# Designing an antibody Fv against Xenorhabdus Cro

The target is Cro (Modular protein) from Xenorhabdus.

Target sequence: MTISDIVIAVVLEKGTNEKQCNKKVIDIAGSQAKLAQVLGCAQSLISAWLYGKKRVSVSRVPDIVVFSNGVVQTHELRPDLPTVF

Starting heavy (HC) and light (LC) variable domains, each numbered sequentially: VH: QVQLVQSGAEVKKPGSSVKVSCKASGGSSDNYIISWVRQAPGQGLEWMGGILMALGSANYAQKFQGRVTITADESTSTAYMELSSLRSEDTAVYYCARIDLGGPPGYAMRIWGQGTMVTVSS VL: DIQMTQSPSTLSASVGDRVTITCRASQSIYSRLAWYQQKPGKAPKLLIYKASNLESGVPSRFSGSGSGTEFTLTISSLQPDDFATYYCQQEFNARFTFGGGTKVEIK

Predicted complex (target, then binder):
Amino acid sequence: MTISDIVIAVVLEKGTNEKQCNKKVIDIAGSQAKLAQVLGCAQSLISAWLYGKKRVSVSRVPDIVVFSNGVVQTHELRPDLPTVF
Amino acid sequence: QVQLVQSGAEVKKPGSSVKVSCKASGGSSDNYIISWVRQAPGQGLEWMGGILMALGSANYAQKFQGRVTITADESTSTAYMELSSLRSEDTAVYYCARIDLGGPPGYAMRIWGQGTMVTVSS
Amino acid sequence: DIQMTQSPSTLSASVGDRVTITCRASQSIYSRLAWYQQKPGKAPKLLIYKASNLESGVPSRFSGSGSGTEFTLTISSLQPDDFATYYCQQEFNARFTFGGGTKVEIK
């Protein structure tokens, strides 16, 4: 493992923590299509979350927290809004 | 038509443990949570914790953290709640309840077991 | 954990009365609240989820309203089958909590 590999891993971890949280929710559901069904939304919205094109909507955060039985938390889904929840 | 059937009533001495089972029968293959809710005689409902059956991931009420263990055997569709260091104040009916995770409706406790009376006395 | 406060704790009413029960949350739970009915010796029965959605098979005389921190359960015309204890429960996070209950008794 090179120093460059370590730096890349640290940057990816910080830049993808929200994406990793969103991926975990998708994995609990079984697929993007299944999560979209569970939440009553278009699969394209789930894809937008996974690839960082959109953040999880504030109104959906409680549903996801309960859906995961608390495996994911509000501050993990919306780290930009630490005081809203 | 999902049904939750709980194990039978138990009489326990202070300081012992109790383990109550909750078996889901019938119903869909969708993921679900089994919650545990107790009710002391003449008192209200008190949530103790719950488990995500597919993952075996449990979550606990703060009051019961360290005394309650909730587990699942997915192959038999059975959840278990074990409460340790029993006291007389733990005398209650213990319910399991199911939260379905397969669709967009709210995540309420829609299906309940019949309840298990646990009596703690010396 | 989010505290849920119900009032009144006991309510006396006659058949045909309009009954209103209130529930207050210690923080905003948006519309993530459920209502349950419980009769003696029986498990609770879901009436309302997400504050205002009537569960299938529940009579239309039951309704729920509210958001944020204040919620109400209303029975528009009380029937003999409605004498029971009612509980609210927040469904906002995975650490559910119940209100203390409201017992509805015959006047």
């Amino acid at each position: 493992m090179t120093i460059s590999d370590i730096v890349i891993a640290v940057v990816l971890e910080k830049g993808t923590n929200e994406k990793q949280c969103n991926k975990k929710v998708i994995d609990i559901a079984g697929s993007q299509a299944k999560l979209a069904q569970v939440l009553g939304c278009a699969q394209s919205l789930i894809s937008a979350w996974l690839y960082g094109k959109k953040r999880v909507s504030v109104s959906r955060v409680p549903d996801i927290v309960v859906f995961s039985n608390g495996v994911v938390q509000t501050h993990e889904l919306r780290p930009d809004l630490p005081t809203v929840f | 038509q999902v049904q939750l059937v709980q194990s039978g009533a138990e009489v326990k001495k202070p300081g012992s443990s109790v383990k109550v089972s909750c078996k889901a029968s019938g119903g869909s293959s969708d993921n679900y949570i089994i919650s545990w809710v107790r009710q002391a005689p003449g008192q209200g409902l008190e949530w103790m914790g719950g488990i995500l059956m597919a993952l075996g991931s449990a979550n606990y009420a703060q009051k019961f953290q360290g005394r309650v263990t909730i587990t699942a055997d997915e192959s038999t569709s059975t959840a278990y709640m074990e409460l340790s260091s029993l006291r007389s104040e733990d005398t209650a009916v213990y319910y399991c309840a199911r939260i379905d995770l397969g669709g967009p409706p709210g995540y309420a406790m829609r299906i309940w077991g019949q309840g298990t009376m646990v009596t703690v006395s010396s | 954990d989010i505290q849920m406060t119900q009032s009144p704790s006991t309510l006396s009413a006659s058949v045909g009365d309009r009954v209103t029960i209130t529930c207050r949350a210690s923080q905003s739970i948006y519309s993530r609240l459920a209502w349950y009915q419980q009769k003696p010796g029986k498990a609770p029965k879901l009436l309302i989820y997400k504050a205002s959605n009537l569960e299938s098979g529940v009579p239309s005389r039951f309704s729920g309203s509210g958001s944020g921190t204040e919620f109400t359960l209303t029975i528009s015309s009380l029937q003999p089958d409605d004498f029971a204890t009612y509980y609210c429960q927040q469904e906002f996070n995975a650490r559910f909590t119940f209100g203390g209950g409201t017992k509805v008794e015959i006047k």

The structures are computed, and every verdict on binding comes from scoring those predicted interfaces rather than from measurement.

## The heavy-chain loops and their neighbours

The first candidate, HC Asn31Tyr, is predicted to bind more weakly than the starting design. In CDR-H1, Asn31 only grazes Cro Ile28, and with tyrosine there the complex cannot be modelled reliably. The ring may be hard to accommodate in this setting, but the contacts do not say why.

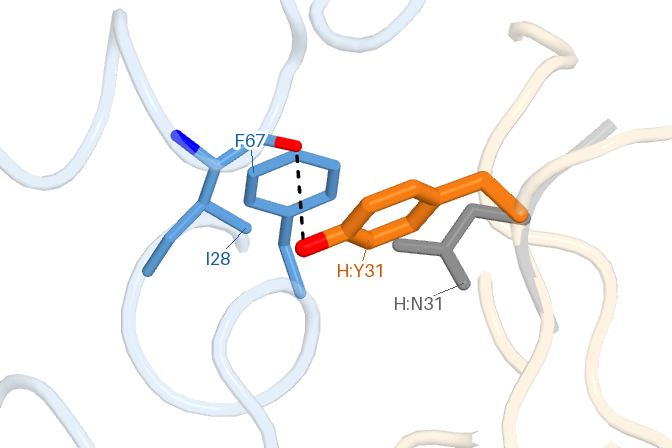
HC Asn31Tyr beside Cro Ile28 and Phe67, with the old side chain gray, the new one orange and target residues blue. The close-ups each come from a single predicted structure, whose polar contacts are dashed; only those that persist from model to model count as bonds in the text.

Combining HC Gly102Asn, Gly103Gln and Tyr107Phe in CDR-H3 is expected to hurt. The glycines sit lightly against Cro Val38, while Tyr107 rests on Cro Asp63, Val66 and Phe67. The candidate has no dependable pose. Replacing glycines restricts a loop's backbone, which could matter as much as losing the tyrosine hydroxyl.

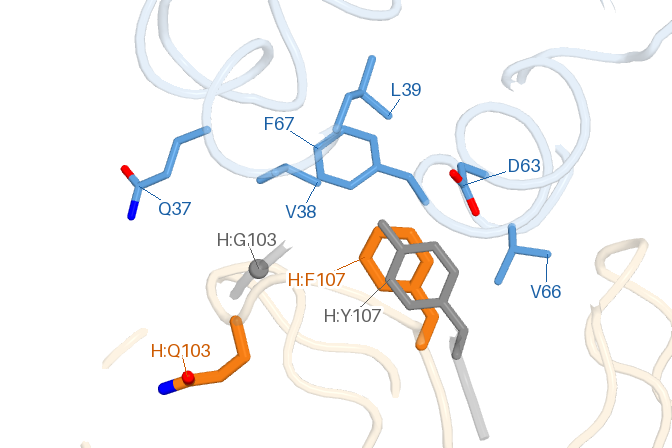
HC Tyr107Phe and Gly103Gln near Cro Val38, Asp63, Val66 and Phe67.

HC Ile33Asn and Tyr107Ile with LC Arg32Phe give what is expected to be a much weaker binder, and its placement is uncertain. Ile33 had packed against Cro Asn69, and Tyr107 against the helix bearing Cro Val66. Arg32, in CDR-L1, had hydrogen-bonded to the Cro Ser59 backbone and formed a salt bridge with Cro Asp63. Phenylalanine can do neither, though the blame may be shared.

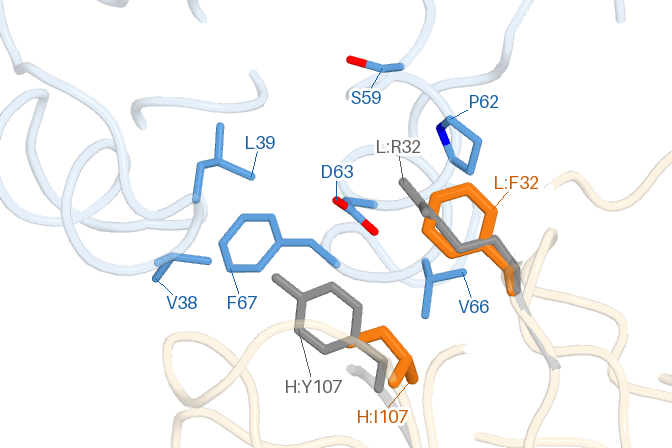
HC Tyr107Ile and LC Arg32Phe, laid onto the earlier pose, near Cro Ser59, Asp63, Val66 and Phe67.

HC Leu55His and Gly106Ala together with LC Phe96Tyr are predicted to improve binding, and this candidate becomes the incumbent. In CDR-H2, His55 lies against Cro Ile28, which leucine hardly reached. Position 106 has no consistent target contact before or after, and the LC 96 ring stays on Cro Val66. Elsewhere, HC Pro105 gains packing on Cro Asp63 as LC Lys50 loses its salt bridge to it. Better coverage of Ile28 is a plausible contribution, but no substitution is isolated.

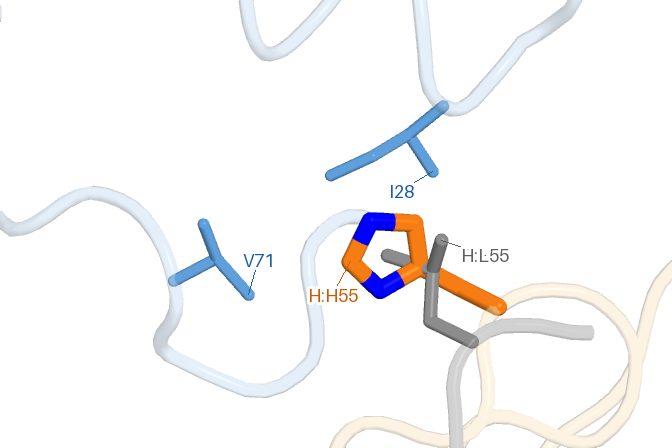
HC Leu55His beside Cro Ile28 and Val71.

On this new incumbent, HC Leu52Phe is predicted to impair binding severely. Leu52, also in CDR-H2, touches both Cro Ile28 and Asn69, and the phenylalanine version finds no convincing pose. Both side chains are hydrophobic, so the difficulty may be fitting a larger, flatter group into this particular arrangement.

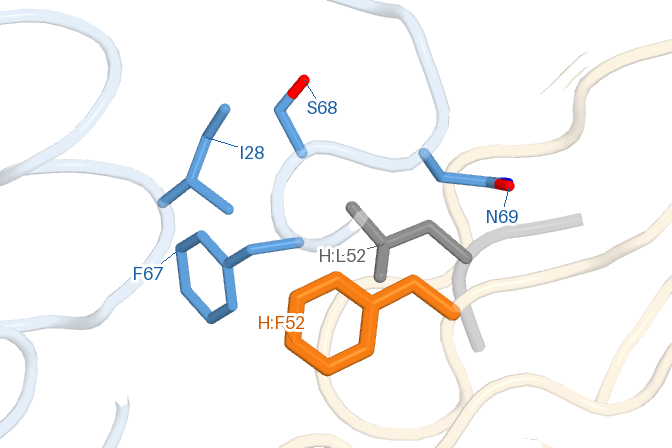
HC Leu52Phe among Cro Ile28, Phe67, Ser68 and Asn69.

HC Tyr107Gly is expected to make a stronger binder and is carried forward. The tyrosine's packing on Cro Asp63, Val66 and Phe67 dwindles to a glancing touch on Val66, and LC Arg32 loses its hydrogen bond to Cro Ser59. In exchange, HC Pro105 settles onto Cro Val38 and Phe67, and LC Tyr30 reaches Cro Phe85. I infer that removing the ring lets CDR-H3 reseat, with proline taking over the hydrophobic surface. A side chain with extensive contacts can still stand in the way of a better fit.

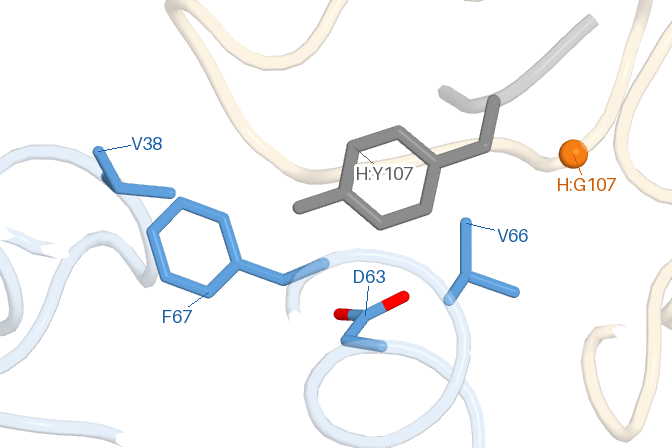
HC Tyr107Gly near Cro Val38, Asp63, Val66 and Phe67.

## Around Cro Asp63 and Asn69

With HC Asn59Thr, LC Arg32Trp and LC Asn93Val, the Fv is predicted to bind far more weakly. In the incumbent, Asn59 hydrogen-bonds to the Cro Asn69 backbone, Arg32 lies along Cro Pro62 and pairs with Asp63, and Asn93 skims Cro Val65. No trustworthy pose emerges. Tryptophan removes the charge and threonine has less reach than asparagine, so both polar interactions are at risk.

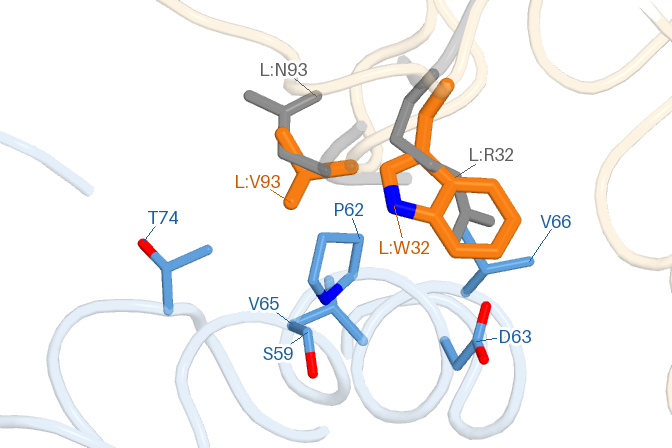
LC Arg32Trp and Asn93Val, laid onto the earlier pose, near Cro Pro62, Asp63 and Val65.

LC Lys50Pro, Phe92Trp and Ala94Ser are expected to hurt badly, leaving the binding geometry unresolved. Lys50 in CDR-L2 has regained its salt bridge to Cro Asp63 in the incumbent, and proline cannot supply it. In CDR-L3, Phe92 fits against Cro Pro62, Thr74 and Phe85, and Ala94 against Cro Val65 and Asn69. Extra bulk at the first site or polarity at the second could add to the cost.

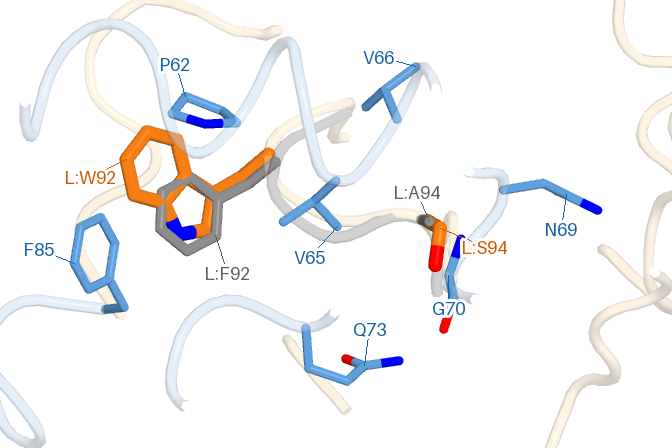
LC Phe92Trp and Ala94Ser near Cro Pro62, Val65, Asn69 and Phe85.

A much weaker binder is expected from HC Gly50Tyr and Pro105Lys with LC Phe92Ile. Gly50 had made a backbone hydrogen bond to Cro Asn69, Pro105 had covered Cro Val38, Asp63, Val66 and Phe67, and Phe92 had reached Cro Phe85. The new complex is too uncertain to read. Crowding near Asn69, a charge on a mostly hydrophobic patch and the loss of an aromatic ring are all possible causes.

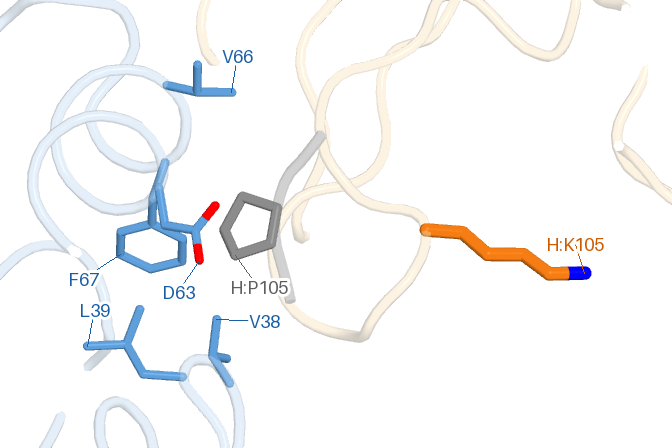
HC Pro105Lys, laid onto the earlier pose, near Cro Val38, Asp63, Val66 and Phe67.

HC Ser57Val, Asn59Val and Pro104Glu are predicted to impair binding sharply, with no well-defined pose. Ser57 bonds to Cro Asn69 through its own backbone, Asn59 bonds to the backbone of that same residue, and Pro104 brushes Cro Val38. Branched, nonpolar valines may disturb this pairing with the target loop, while glutamate brings a charge toward hydrophobic surface.

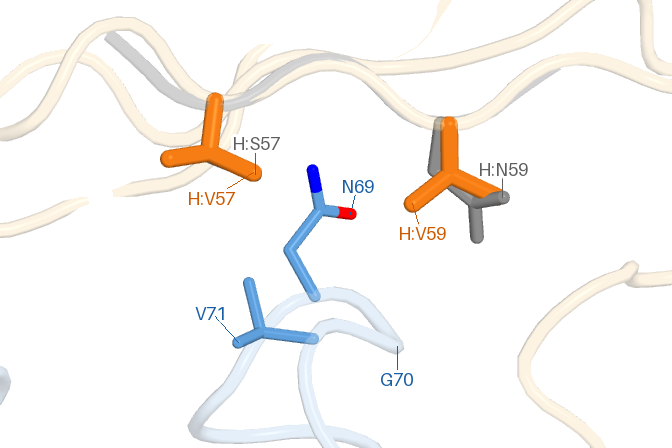
HC Asn59Val and Ser57Val, laid onto the earlier pose, beside Cro Asn69, Gly70 and Val71.

## CDR-H2 and CDR-H3 around Cro Phe67

The candidate with HC His55Tyr, Leu101Met and Pro105Glu is predicted to bind much more weakly. Tyr55 still meets Cro Ile28 and Met101 still meets Cro Phe67, but Glu105 keeps none of proline's steady contacts. LC Phe92 also leaves Cro Phe85, and LC Ala94 leaves Cro Val65. Suspicion falls on the glutamate, a poor match for a hydrophobic patch bordered by the acidic Cro Asp63.

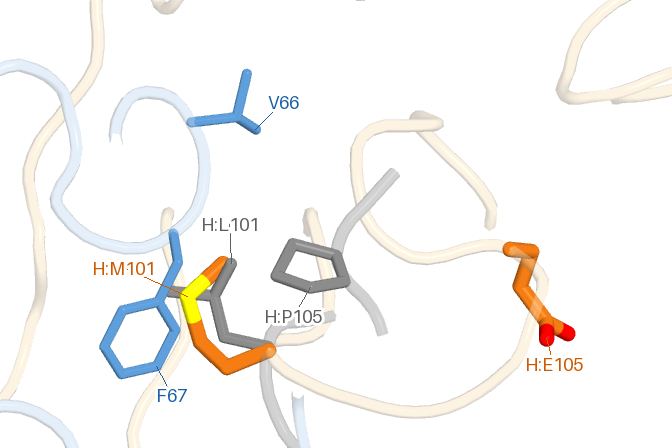
HC Pro105Glu and Leu101Met near Cro Val66 and Phe67, with the old binder laid onto the new pose.

HC Pro105Phe alone is expected to hurt. Phenylalanine also fails to hold the patch around Cro Val38 and Phe67, and more distant packing goes too: HC Leu52 on Cro Ile28, LC Tyr30 on Cro Phe85 and LC Ala94 on Cro Val65. Hydrophobicity is apparently not enough. Proline's compact ring and constrained backbone probably present the loop in the shape this surface needs.

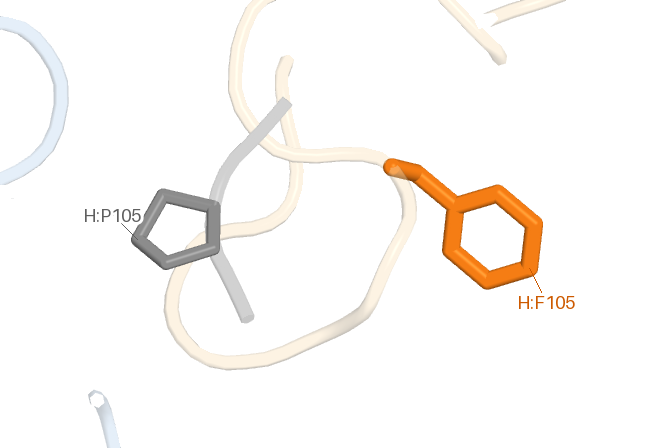
HC Pro105Phe, with the old binder laid onto the new pose and no target residue close enough to draw.

For HC Asn59Phe, the prediction is far weaker binding. The ring cannot replace the amide's hydrogen bond to the Cro Asn69 backbone, and the Fv no longer docks convincingly. This single substitution, alongside the threonine and valine candidates, suggests that the site wants a polar group of asparagine's size and reach.

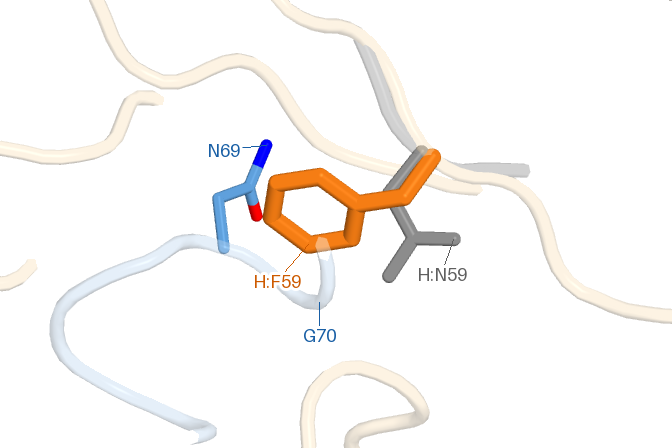
HC Asn59Phe, laid onto the earlier pose, beside Cro Asn69 and Gly70.

HC Leu52Phe, now tried with HC Gly107 present, is predicted to leave binding about the same, so the incumbent stays. The ring keeps leucine's contacts with Cro Ile28 and Asn69 and adds Phe67. However, LC Ala94 loses Cro Asn69, and LC Tyr30 shifts from Cro Phe85 to Val84. Only Tyr107Gly separates this from the earlier attempt, so the reseated interface seems to tolerate the ring without profiting from it.

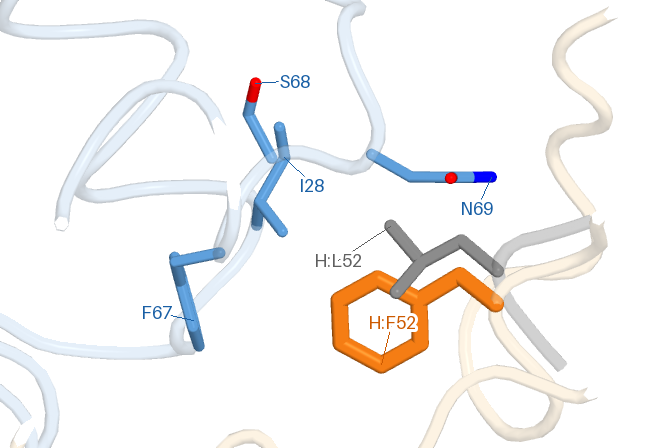
HC Leu52Phe among Cro Ile28, Phe67, Ser68 and Asn69.

## The rim near Cro Val38 and the light-chain contacts

HC Ala58Val and Gly103Met with LC Tyr96His are expected to yield a much weaker binder. Positions 58 and 103 remain marginal contacts with Cro Asn69 and Val38, respectively, and His96 loses tyrosine's faint touch on Cro Val66. Packing of HC Leu52 on Cro Ile28 and LC Ala94 on Cro Val65 also disappears. These modest changes do not readily explain so large a drop.

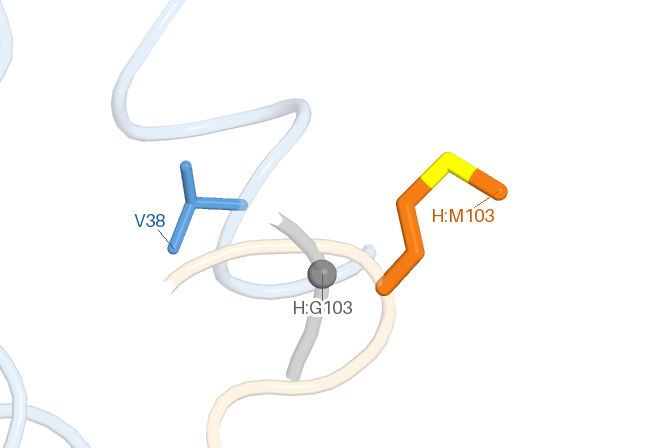
HC Gly103Met beside Cro Val38.

LC Arg32Met is predicted to impair binding. Methionine preserves the packing on Cro Pro62 but gives up both the packing and the salt bridge with Cro Asp63. Since a long, neutral side chain falls short, the positive charge probably matters, as the phenylalanine and tryptophan candidates also suggest.

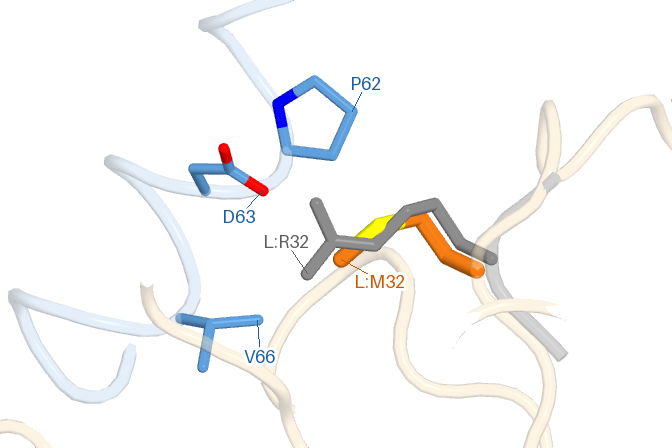
LC Arg32Met near Cro Pro62, Asp63 and Val66.

With HC Asn31Tyr, Gly103Tyr and Pro104Met, the Fv is predicted to bind more tightly and replaces the incumbent. Where Asn31 only skirted Cro Ile28, Tyr31 hydrogen-bonds to the Cro Ala29 backbone and packs against Ala29, Val38 and Phe67. Positions 103 and 104 had merely brushed Cro Val38. Tyr103 remains peripheral, near Cro Gln37, Val38 and Gly40, but Met104 forms a backbone-to-backbone hydrogen bond with Val38 and rests on Leu39. HC Leu52 loses Cro Ile28.

Asn31Tyr alone was unfavourable in the starting design, so its fit here presumably depends on the accompanying or earlier substitutions. The credit cannot be divided among the three.

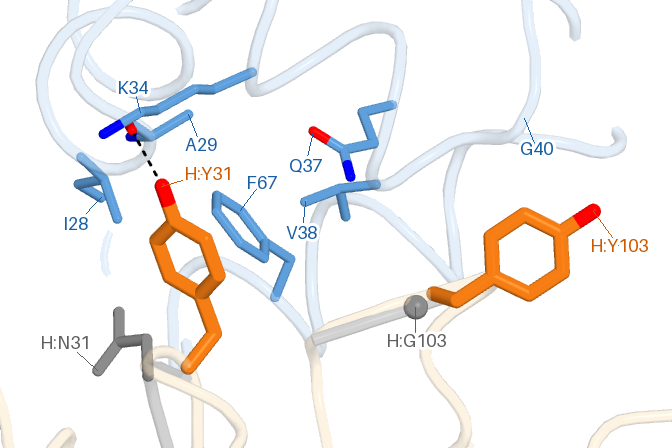
HC Asn31Tyr and Gly103Tyr near Cro Ala29, Gln37, Val38, Gly40 and Phe67.

## What Cro wants from a binder

That candidate is the best overall, with a confidently modelled interface, and is predicted to bind far more tightly than the start. It carries HC Asn31Tyr, Leu55His, Gly103Tyr, Pro104Met, Gly106Ala and Tyr107Gly, plus LC Phe96Tyr.

Final sequences: VH: QVQLVQSGAEVKKPGSSVKVSCKASGGSSDYYIISWVRQAPGQGLEWMGGILMAHGSANYAQKFQGRVTITADESTSTAYMELSSLRSEDTAVYYCARIDLGYMPAGAMRIWGQGTMVTVSS VL: DIQMTQSPSTLSASVGDRVTITCRASQSIYSRLAWYQQKPGKAPKLLIYKASNLESGVPSRFSGSGSGTEFTLTISSLQPDDFATYYCQQEFNARYTFGGGTKVEIK

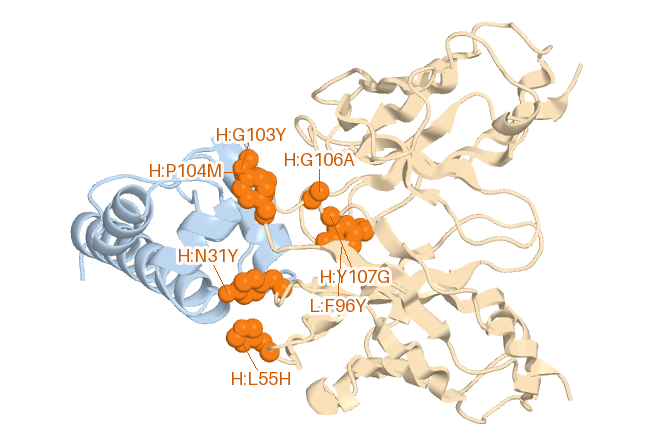
The final complex, with Cro pale blue, the Fv pale orange and side chains that differ from the start as orange spheres.

The predictions favor close hydrophobic packing over the helical surface around Cro Val38, Val66 and Phe67. HC Pro105 and Leu101 supply it, apparently helped by glycine at HC 107. In that setting, HC Tyr31 and Met104 extend the interface with packing and hydrogen bonds to the target backbone, while HC His55 covers Cro Ile28.

At Cro Asn69, they favor keeping the hydrogen bonds from HC Gly50, Ser57 and Asn59, flanked by nonpolar HC Ile33, HC Leu52 and LC Ala94. Cro Asp63 is best met by positive charge, from LC Arg32 and Lys50. Aromatic rings complete the light-chain side, with LC Phe92 against Cro Pro62, Thr74 and Phe85, and LC Tyr30 against Cro Val58.

The predictions argue most directly against replacing HC Pro105, putting a hydrophobic ring at HC 59 or neutralising LC 32. Added bulk at HC 52 brings no predicted gain, and whether a large side chain fits at HC 31 or 52 appears to depend on how the surrounding loops sit.